Engineer: The target is the C4-type zinc ribbon domain-containing protein from a Verrucomicrobiota bacterium.

Target sequence: MRQIMEKLLALQQLQLRSKALSPADEREVSKLREGVPAPVLGHFDRLIARGKKGVAHVRHGVCAECHIRASTGTLGTLAAGTDIQLCGNCGRYLYLPEDEAPFAKKPQEVPVPAPASKPGRRKKEKTVHAG

Starting antibody Fv: VH: QVQLVQSGAEVKKPGASVKVSCKASGYTFAEYLMSWVRQAPGQGLEWMGVINLLVATQYAQKLQGRVTMTTDTSTSTAYMELRSLRSDDTAVYYCARFSDLILDVWGQGTTVTVSS VL: DIQMTQSPSSLSASVGDRVTITCRASEDIGKDVSWYQQKPGKAPKLLIYAADKLQTGVPSRFSGSGSGTDFTLTISSLQPEDFATYYCQQEGARGTFGQGTKLEIK

Here is the predicted structure of the unmutated complex.
Amino acid sequence: MRQIMEKLLALQQLQLRSKALSPADEREVSKLREGVPAPVLGHFDRLIARGKKGVAHVRHGVCAECHIRASTGTLGTLAAGTDIQLCGNCGRYLYLPEDEAPFAKKPQEVPVPAPASKPGRRKKEKTVHAG
Amino acid sequence: QVQLVQSGAEVKKPGASVKVSCKASGYTFAEYLMSWVRQAPGQGLEWMGVINLLVATQYAQKLQGRVTMTTDTSTSTAYMELRSLRSDDTAVYYCARFSDLILDVWGQGTTVTVSS
Amino acid sequence: DIQMTQSPSSLSASVGDRVTITCRASEDIGKDVSWYQQKPGKAPKLLIYAADKLQTGVPSRFSGSGSGTDFTLTISSLQPEDFATYYCQQEGARGTFGQGTKLEIK
């Protein structure tokens, strides 16, 4: 799903600029469009035709275009990469950059515990502190 | 001519489920999203959710877990199923084509009555 | 979630009057507002989109204005067929509606 959004971002960059696309750019547009399912393209194309961006970045849990916070469910789905999501407010496709995922990044691979600072760590501390 | 034609009125008991259909014609069904909106007697419009073939369905939070929206592109038909019905689910249910962030074409409505 | 608050909840007016209905969004939504007309027993009908753009086939006596949080629907000279309930909606996937304004014959 992330790959589809990246193709839409590339399309958006090409199609929102002035009309003069080079032949190479036109071939790239055609190639990118082949990689996007028609239902997804339909909504995207209509947003572009209204002069709006079709894809918005998510920054700190917020849609960068309309500035409204995305729901927790939407952010979870984006982080998991399992489905295409729309902004619940503005209806643009959402793209969550890997370096901007406030909840997906960096596993809280915490060695947890919190509790661990109790049992497992206690054992280590006990070994060390025994002195 | 773009049209949305919905299934007929339904009478249900509390705890039952209802599935409303919305048949589209006059446009390429797979290229548009479909929204569902309901209206209780004497009340305003309440957004229920939006669906597209490949985009994850979005539901109103209060309905999450009780509603399922699906489509069948071979018949150009959208469906909305509401489960565990309660008396306050009595309403007219509308499908509406989602285009350019607006609801530009509406179905005629389907009256669902939930009576105890 | 964005809340859309309409006022008034109802009003009475005479044919020929200038009528104004307002809608306030709880947050800045730019020009992303649409207006719908609904007559009893009928589906809503889109009148205005993008705050101020008239939908095809809608009479020019209808107009919209506003941006940010405050939006207005105006009927410049009320006609008999304009007695209905009017809704604003935040444009977008969620599409939050205002609670409606019922326009009645005085």

Analyst: All structures and changes in binding discussed here are computed predictions, with no laboratory measurement behind them.

Engineer: Numbering each chain sequentially, what does heavy-chain Y32L/light-chain E27A do?

Analyst: Predicted affinity falls sharply, so the starting design remains our reference. Heavy-chain Tyr32 in CDR-H1 rests against target Arg46, while light-chain Glu27 in CDR-L1 only grazes target Ile68. The variant cannot be placed reliably on the target, and neither edit can be blamed alone.

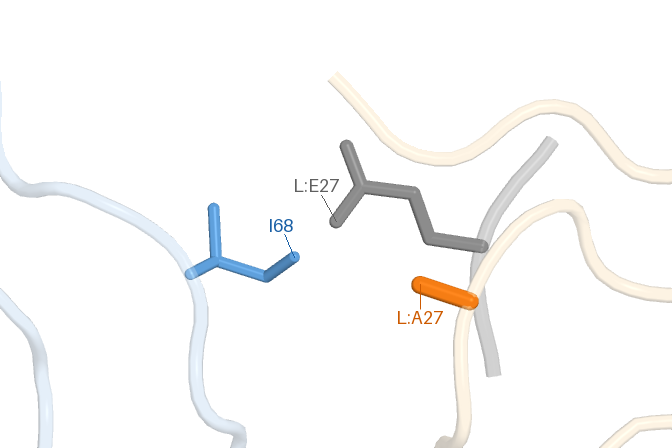
Light-chain E27A near target Ile68, with the old side chain gray, the new one orange and target residues blue. Throughout, dashed lines are the polar contacts of just the one model drawn; the text follows the consensus of the predictions, so the two can differ.

Engineer: What about heavy-chain F98V in CDR-H3?

Analyst: It is predicted to be tolerated, without displacing the reference. Phenylalanine lies against target His43, whereas the smaller valine finds no consistent partner. The binder shifts, losing some CDR-H2 packing but gaining contacts that may compensate, including a salt bridge from heavy-chain Asp100 to target Arg50.

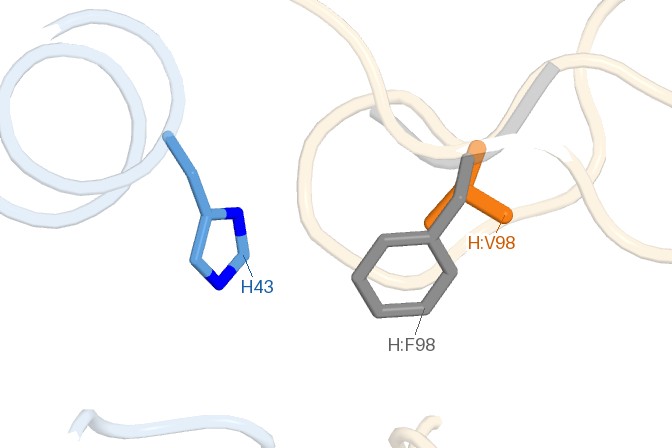
Heavy-chain F98V beside target His43.

Engineer: And heavy-chain L101N, in the same loop?

Analyst: Predicted affinity increases, and this variant becomes the reference. Leucine's packing against target Leu47 and Lys52 gives way to a hydrogen bond from asparagine to the backbone of target Cys90. As the pose adjusts, heavy-chain Asp100 forms a salt bridge with target Arg50 and light-chain Ala93 makes a backbone hydrogen bond with target Gly88, though heavy-chain Gln58 loses its packing against target Leu86. A small amide seems well suited to the backbone of this target loop.

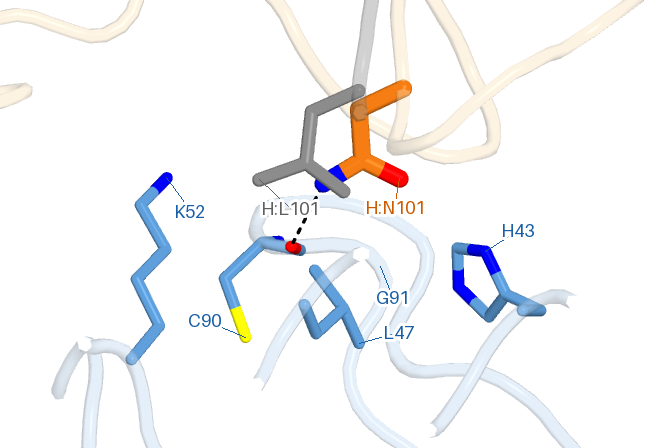
Heavy-chain L101N with target Leu47, Lys52 and Cys90.

Engineer: How does heavy-chain Y32R/L54I compare?

Analyst: It ranks worse and is dropped. Arg32 still lies against target Arg46, but now two positive charges sit close together. In CDR-H2, Ile54 keeps leucine's contacts with target Pro37, Pro39 and Val40 and adds Ile84. Repulsion is a plausible cause, although the edits are not separated.

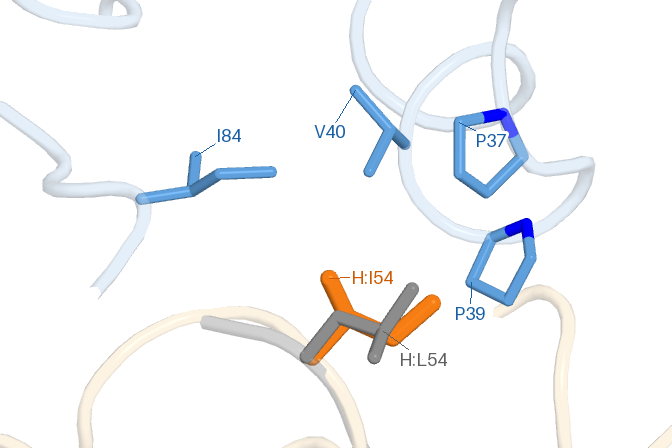
Heavy-chain L54I among target Pro37, Pro39, Val40 and Ile84, with the old binder overlaid on the new pose.

Engineer: What happens with light-chain G92W in CDR-L3?

Analyst: The modelled interface deteriorates severely, and glycine stays. It brushes the target loop from Gly88 to Gly91, while the tryptophan variant has no dependable binding geometry. There is probably too little room for so large a ring.

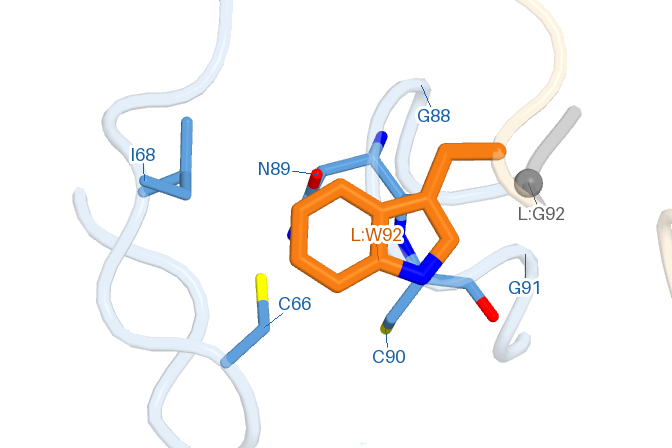
Light-chain G92W overlaid on the earlier design's pose, near target Gly88, Asn89, Cys90 and Gly91.

Engineer: And heavy-chain Q58W in CDR-H2?

Analyst: Predicted affinity decreases, so the reference holds. Glutamine hydrogen-bonds to the backbone of target Leu86, whereas tryptophan leans on target Gly88. The binder moves, losing CDR-H2 packing against target Val40 and Leu86 and the backbone hydrogen bond between heavy-chain Ala56 and target Ile84. The added bulk apparently cannot repay those losses.

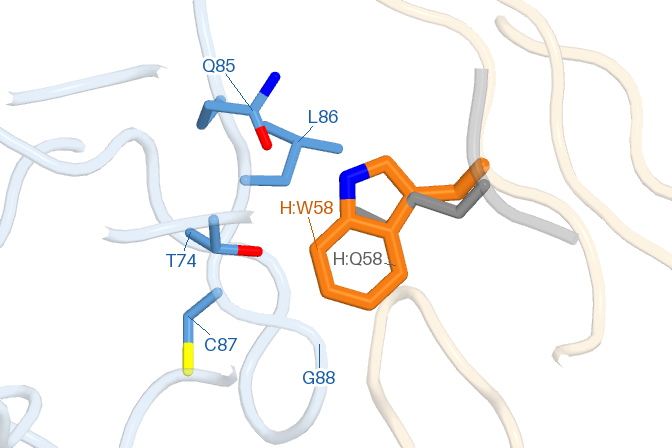
Heavy-chain Q58W with target Gln85, Leu86, Cys87 and Gly88.

Engineer: What does light-chain E91F do in CDR-L3?

Analyst: It is predicted to be highly damaging and is not kept. Glutamate forms a salt bridge with target Arg50, while phenylalanine only skims target Gly88 and Asn89. The pose shifts, and light-chain Ala93 swaps its backbone partner from target Gly88 to Cys87. The negative charge facing Arg50 likely helps position the binder.

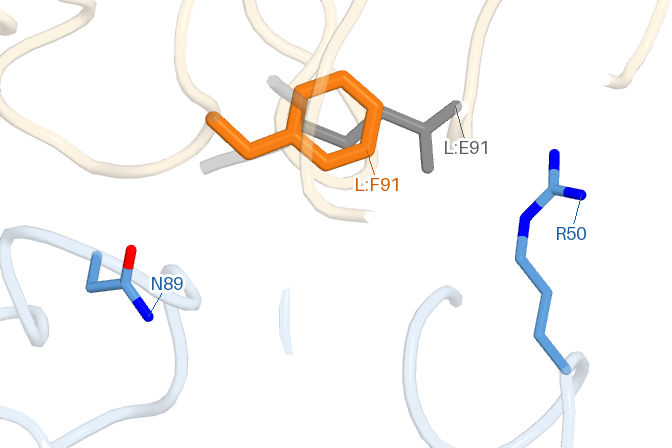
Light-chain E91F with target Arg50 and Asn89.

Engineer: How about heavy-chain A30F in CDR-H1?

Analyst: The modelled interface improves, giving a new reference with both A30F and L101N. Alanine scarcely reaches target Pro39, but phenylalanine settles against both Ala38 and Pro39. Its ring probably covers a nonpolar patch of helix that a methyl group leaves exposed.

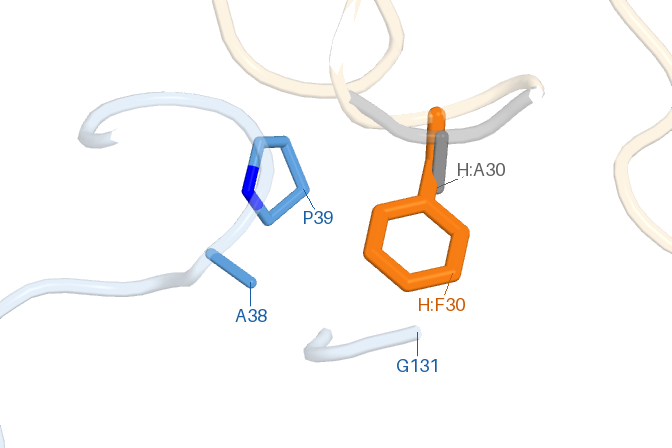
Heavy-chain A30F beside target Ala38 and Pro39.

Engineer: And heavy-chain F30T at that same position?

Analyst: Predicted affinity falls, so Phe30 is retained. Threonine loses target Ala38 and makes only glancing contact with Pro39, much as alanine does. This supports the idea that the patch rewards a large nonpolar side chain.

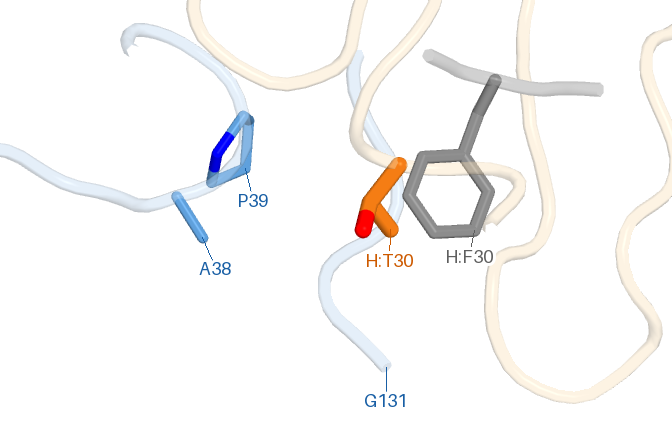
Heavy-chain F30T beside target Ala38 and Pro39.

Engineer: What comes of light-chain K31N in CDR-L1?

Analyst: The variant ranks about level with the reference, which stays. Neither lysine nor asparagine holds a lasting contact with the target, which may be why removing the charge matters little.

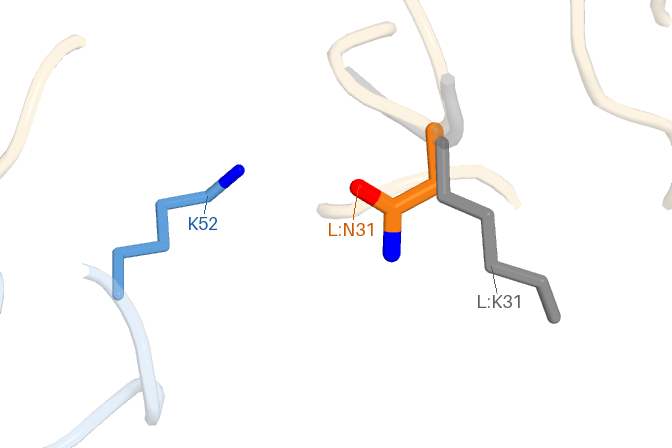
Light-chain K31N shown with target Lys52.

Engineer: How does heavy-chain Y32W fare?

Analyst: Predicted affinity is essentially unchanged, and tyrosine stays. Tryptophan also rests against target Arg46, as suits an aromatic face beside arginine's flat, charged group. Heavy-chain Val55 gains contact with target Tyr93, while heavy-chain Phe30 loses target Ala38 and heavy-chain Ser99 loses its hydrogen bond to Arg46.

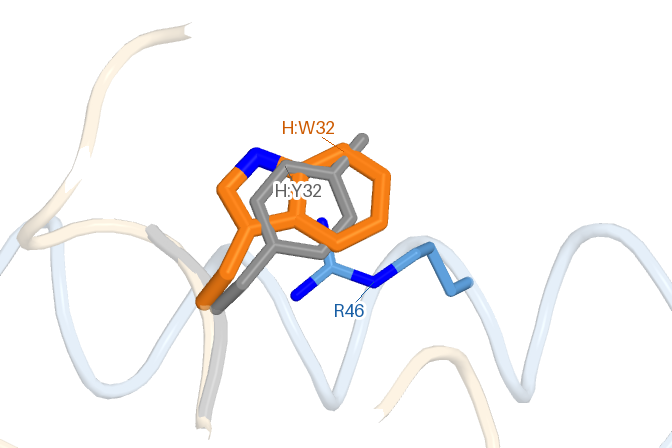
Heavy-chain Y32W beside target Arg46.

Engineer: And heavy-chain A56P in CDR-H2?

Analyst: It ranks far worse and is discarded. Both residues touch target Asp83, but alanine's backbone hydrogen bond with target Ile84 disappears. Proline has no backbone NH to donate, which is a likely explanation. Other heavy-chain contacts with target Ala38, Pro39 and Arg46 are lost too.

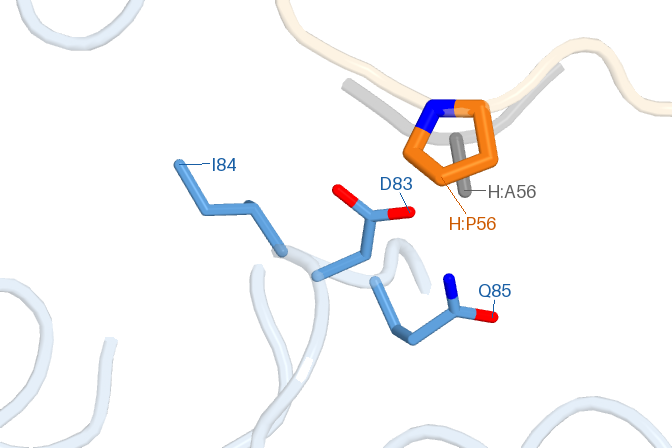
Heavy-chain A56P with target Asp83, Ile84 and Gln85.

Engineer: What about heavy-chain F30S/F98L?

Analyst: Predicted affinity decreases greatly, leaving the reference in place. Ser30 gives up the ring's packing against target Ala38 and Pro39, keeping only a faint touch on the proline. Leu98 fails to hold target His43, and heavy-chain Ser99 loses its bond to target Arg46. The earlier F30T and F98V variants point toward position 30, but neither tests these exact edits.

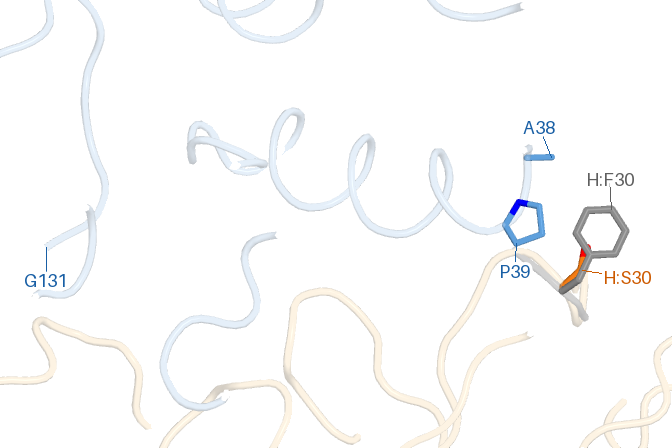
Heavy-chain F30S beside target Ala38 and Pro39.

Engineer: What is the effect of heavy-chain L54K?

Analyst: The modelled interface deteriorates badly, so leucine is kept. It nestles among target Pro37, Pro39 and Val40, whereas lysine makes no stable contact. The binder shifts, CDR-H2 rearranges its contacts around target Asp83 and Ile84, and heavy-chain Phe30 leaves Pro39. A charged side chain appears poorly matched to this hydrophobic surface.

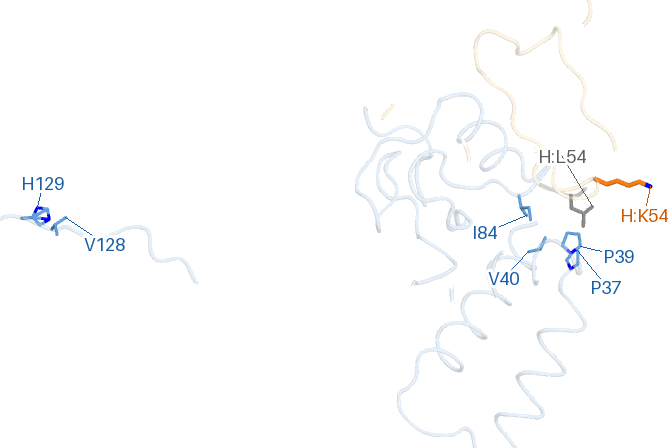
Heavy-chain L54K with target Pro37, Pro39, Val40 and Ile84.

Engineer: And heavy-chain Y32I?

Analyst: Predicted affinity falls steeply, and the reference is unchanged. Isoleucine still touches target Arg46, and the lost hydrogen bond from heavy-chain Ser99 is also absent in the tolerated Y32W variant, so the contacts alone do not explain this. A preference for an aromatic ring would fit every variant at position 32.

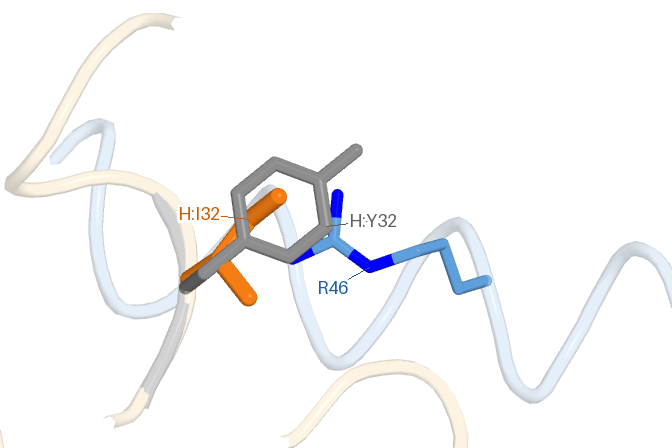
Heavy-chain Y32I beside target Arg46, with the old binder overlaid on the new pose.

Engineer: What does heavy-chain N52Q/D100S do?

Analyst: Predicted affinity rises, and the variant becomes the reference. In CDR-H2, Asn52 hardly reaches target Pro39, while the longer glutamine hydrogen-bonds to its backbone and to target Tyr93. In CDR-H3, Ser100 keeps the packing against target Arg46 and the backbone hydrogen bond to Arg50, but gives up aspartate's salt bridge to Arg50 and its packing against Leu47 and Arg50.

Light-chain Ala93 gains a backbone hydrogen bond with target Asn89, while heavy-chain Leu54, Val55 and Ser99 lose contacts with target Val40, Leu86 and Arg46, respectively. Glutamine's new bonds may outweigh the losses, but neither edit can be credited alone.

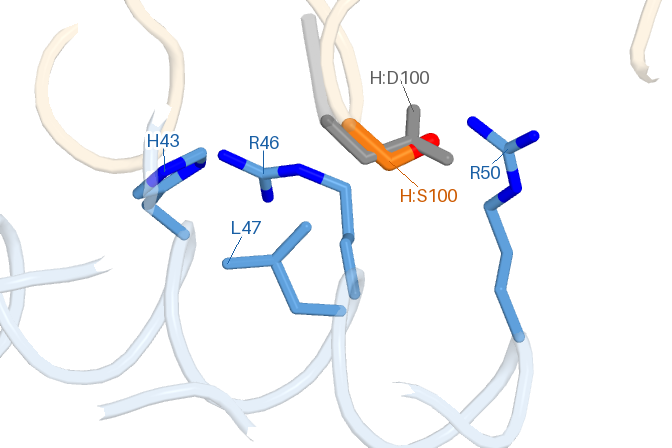
Heavy-chain D100S with target His43, Arg46, Leu47 and Arg50.

Engineer: Which design ranks best overall?

Analyst: The one carrying heavy-chain A30F/N52Q/D100S/L101N. It ranks far better than the start, and its interface is modelled with confidence.

Its sequence is: VH: QVQLVQSGAEVKKPGASVKVSCKASGYTFFEYLMSWVRQAPGQGLEWMGVIQLLVATQYAQKLQGRVTMTTDTSTSTAYMELRSLRSDDTAVYYCARFSSNILDVWGQGTTVTVSS VL: DIQMTQSPSSLSASVGDRVTITCRASEDIGKDVSWYQQKPGKAPKLLIYAADKLQTGVPSRFSGSGSGTDFTLTISSLQPEDFATYYCQQEGARGTFGQGTKLEIK

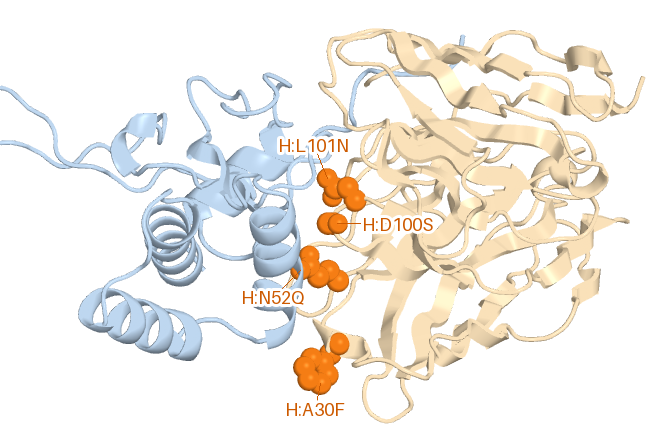
The whole final complex, with the target pale blue, the binder pale orange and side chains that differ from the start as orange spheres.

Engineer: What does this target want from a binder?

Analyst: On the heavy chain, the predictions favor nonpolar cover for the target's Pro37 to Pro39 patch, from a large ring at position 30 and leucine at 54, plus an aromatic residue at 32 against target Arg46. They also favor hydrogen bonds to the target's backbone, from the amide side chains of heavy-chain Gln58 and Asn101 and the main chain of Ala56. Heavy-chain Gln52 fits that pattern, though it is only seen together with Ser100.

On the light chain, they favor an acidic residue at 91 facing target Arg50, and glycine at 92, where CDR-L3 runs close to the target's Gly88 loop. Light-chain position 31 and heavy-chain position 98 each show some tolerance.

The things to avoid are small side chains at heavy-chain 30, nonaromatic ones at 32, positive charge at 54, proline at 56, and bulky rings at heavy-chain 58 or light-chain 91 and 92.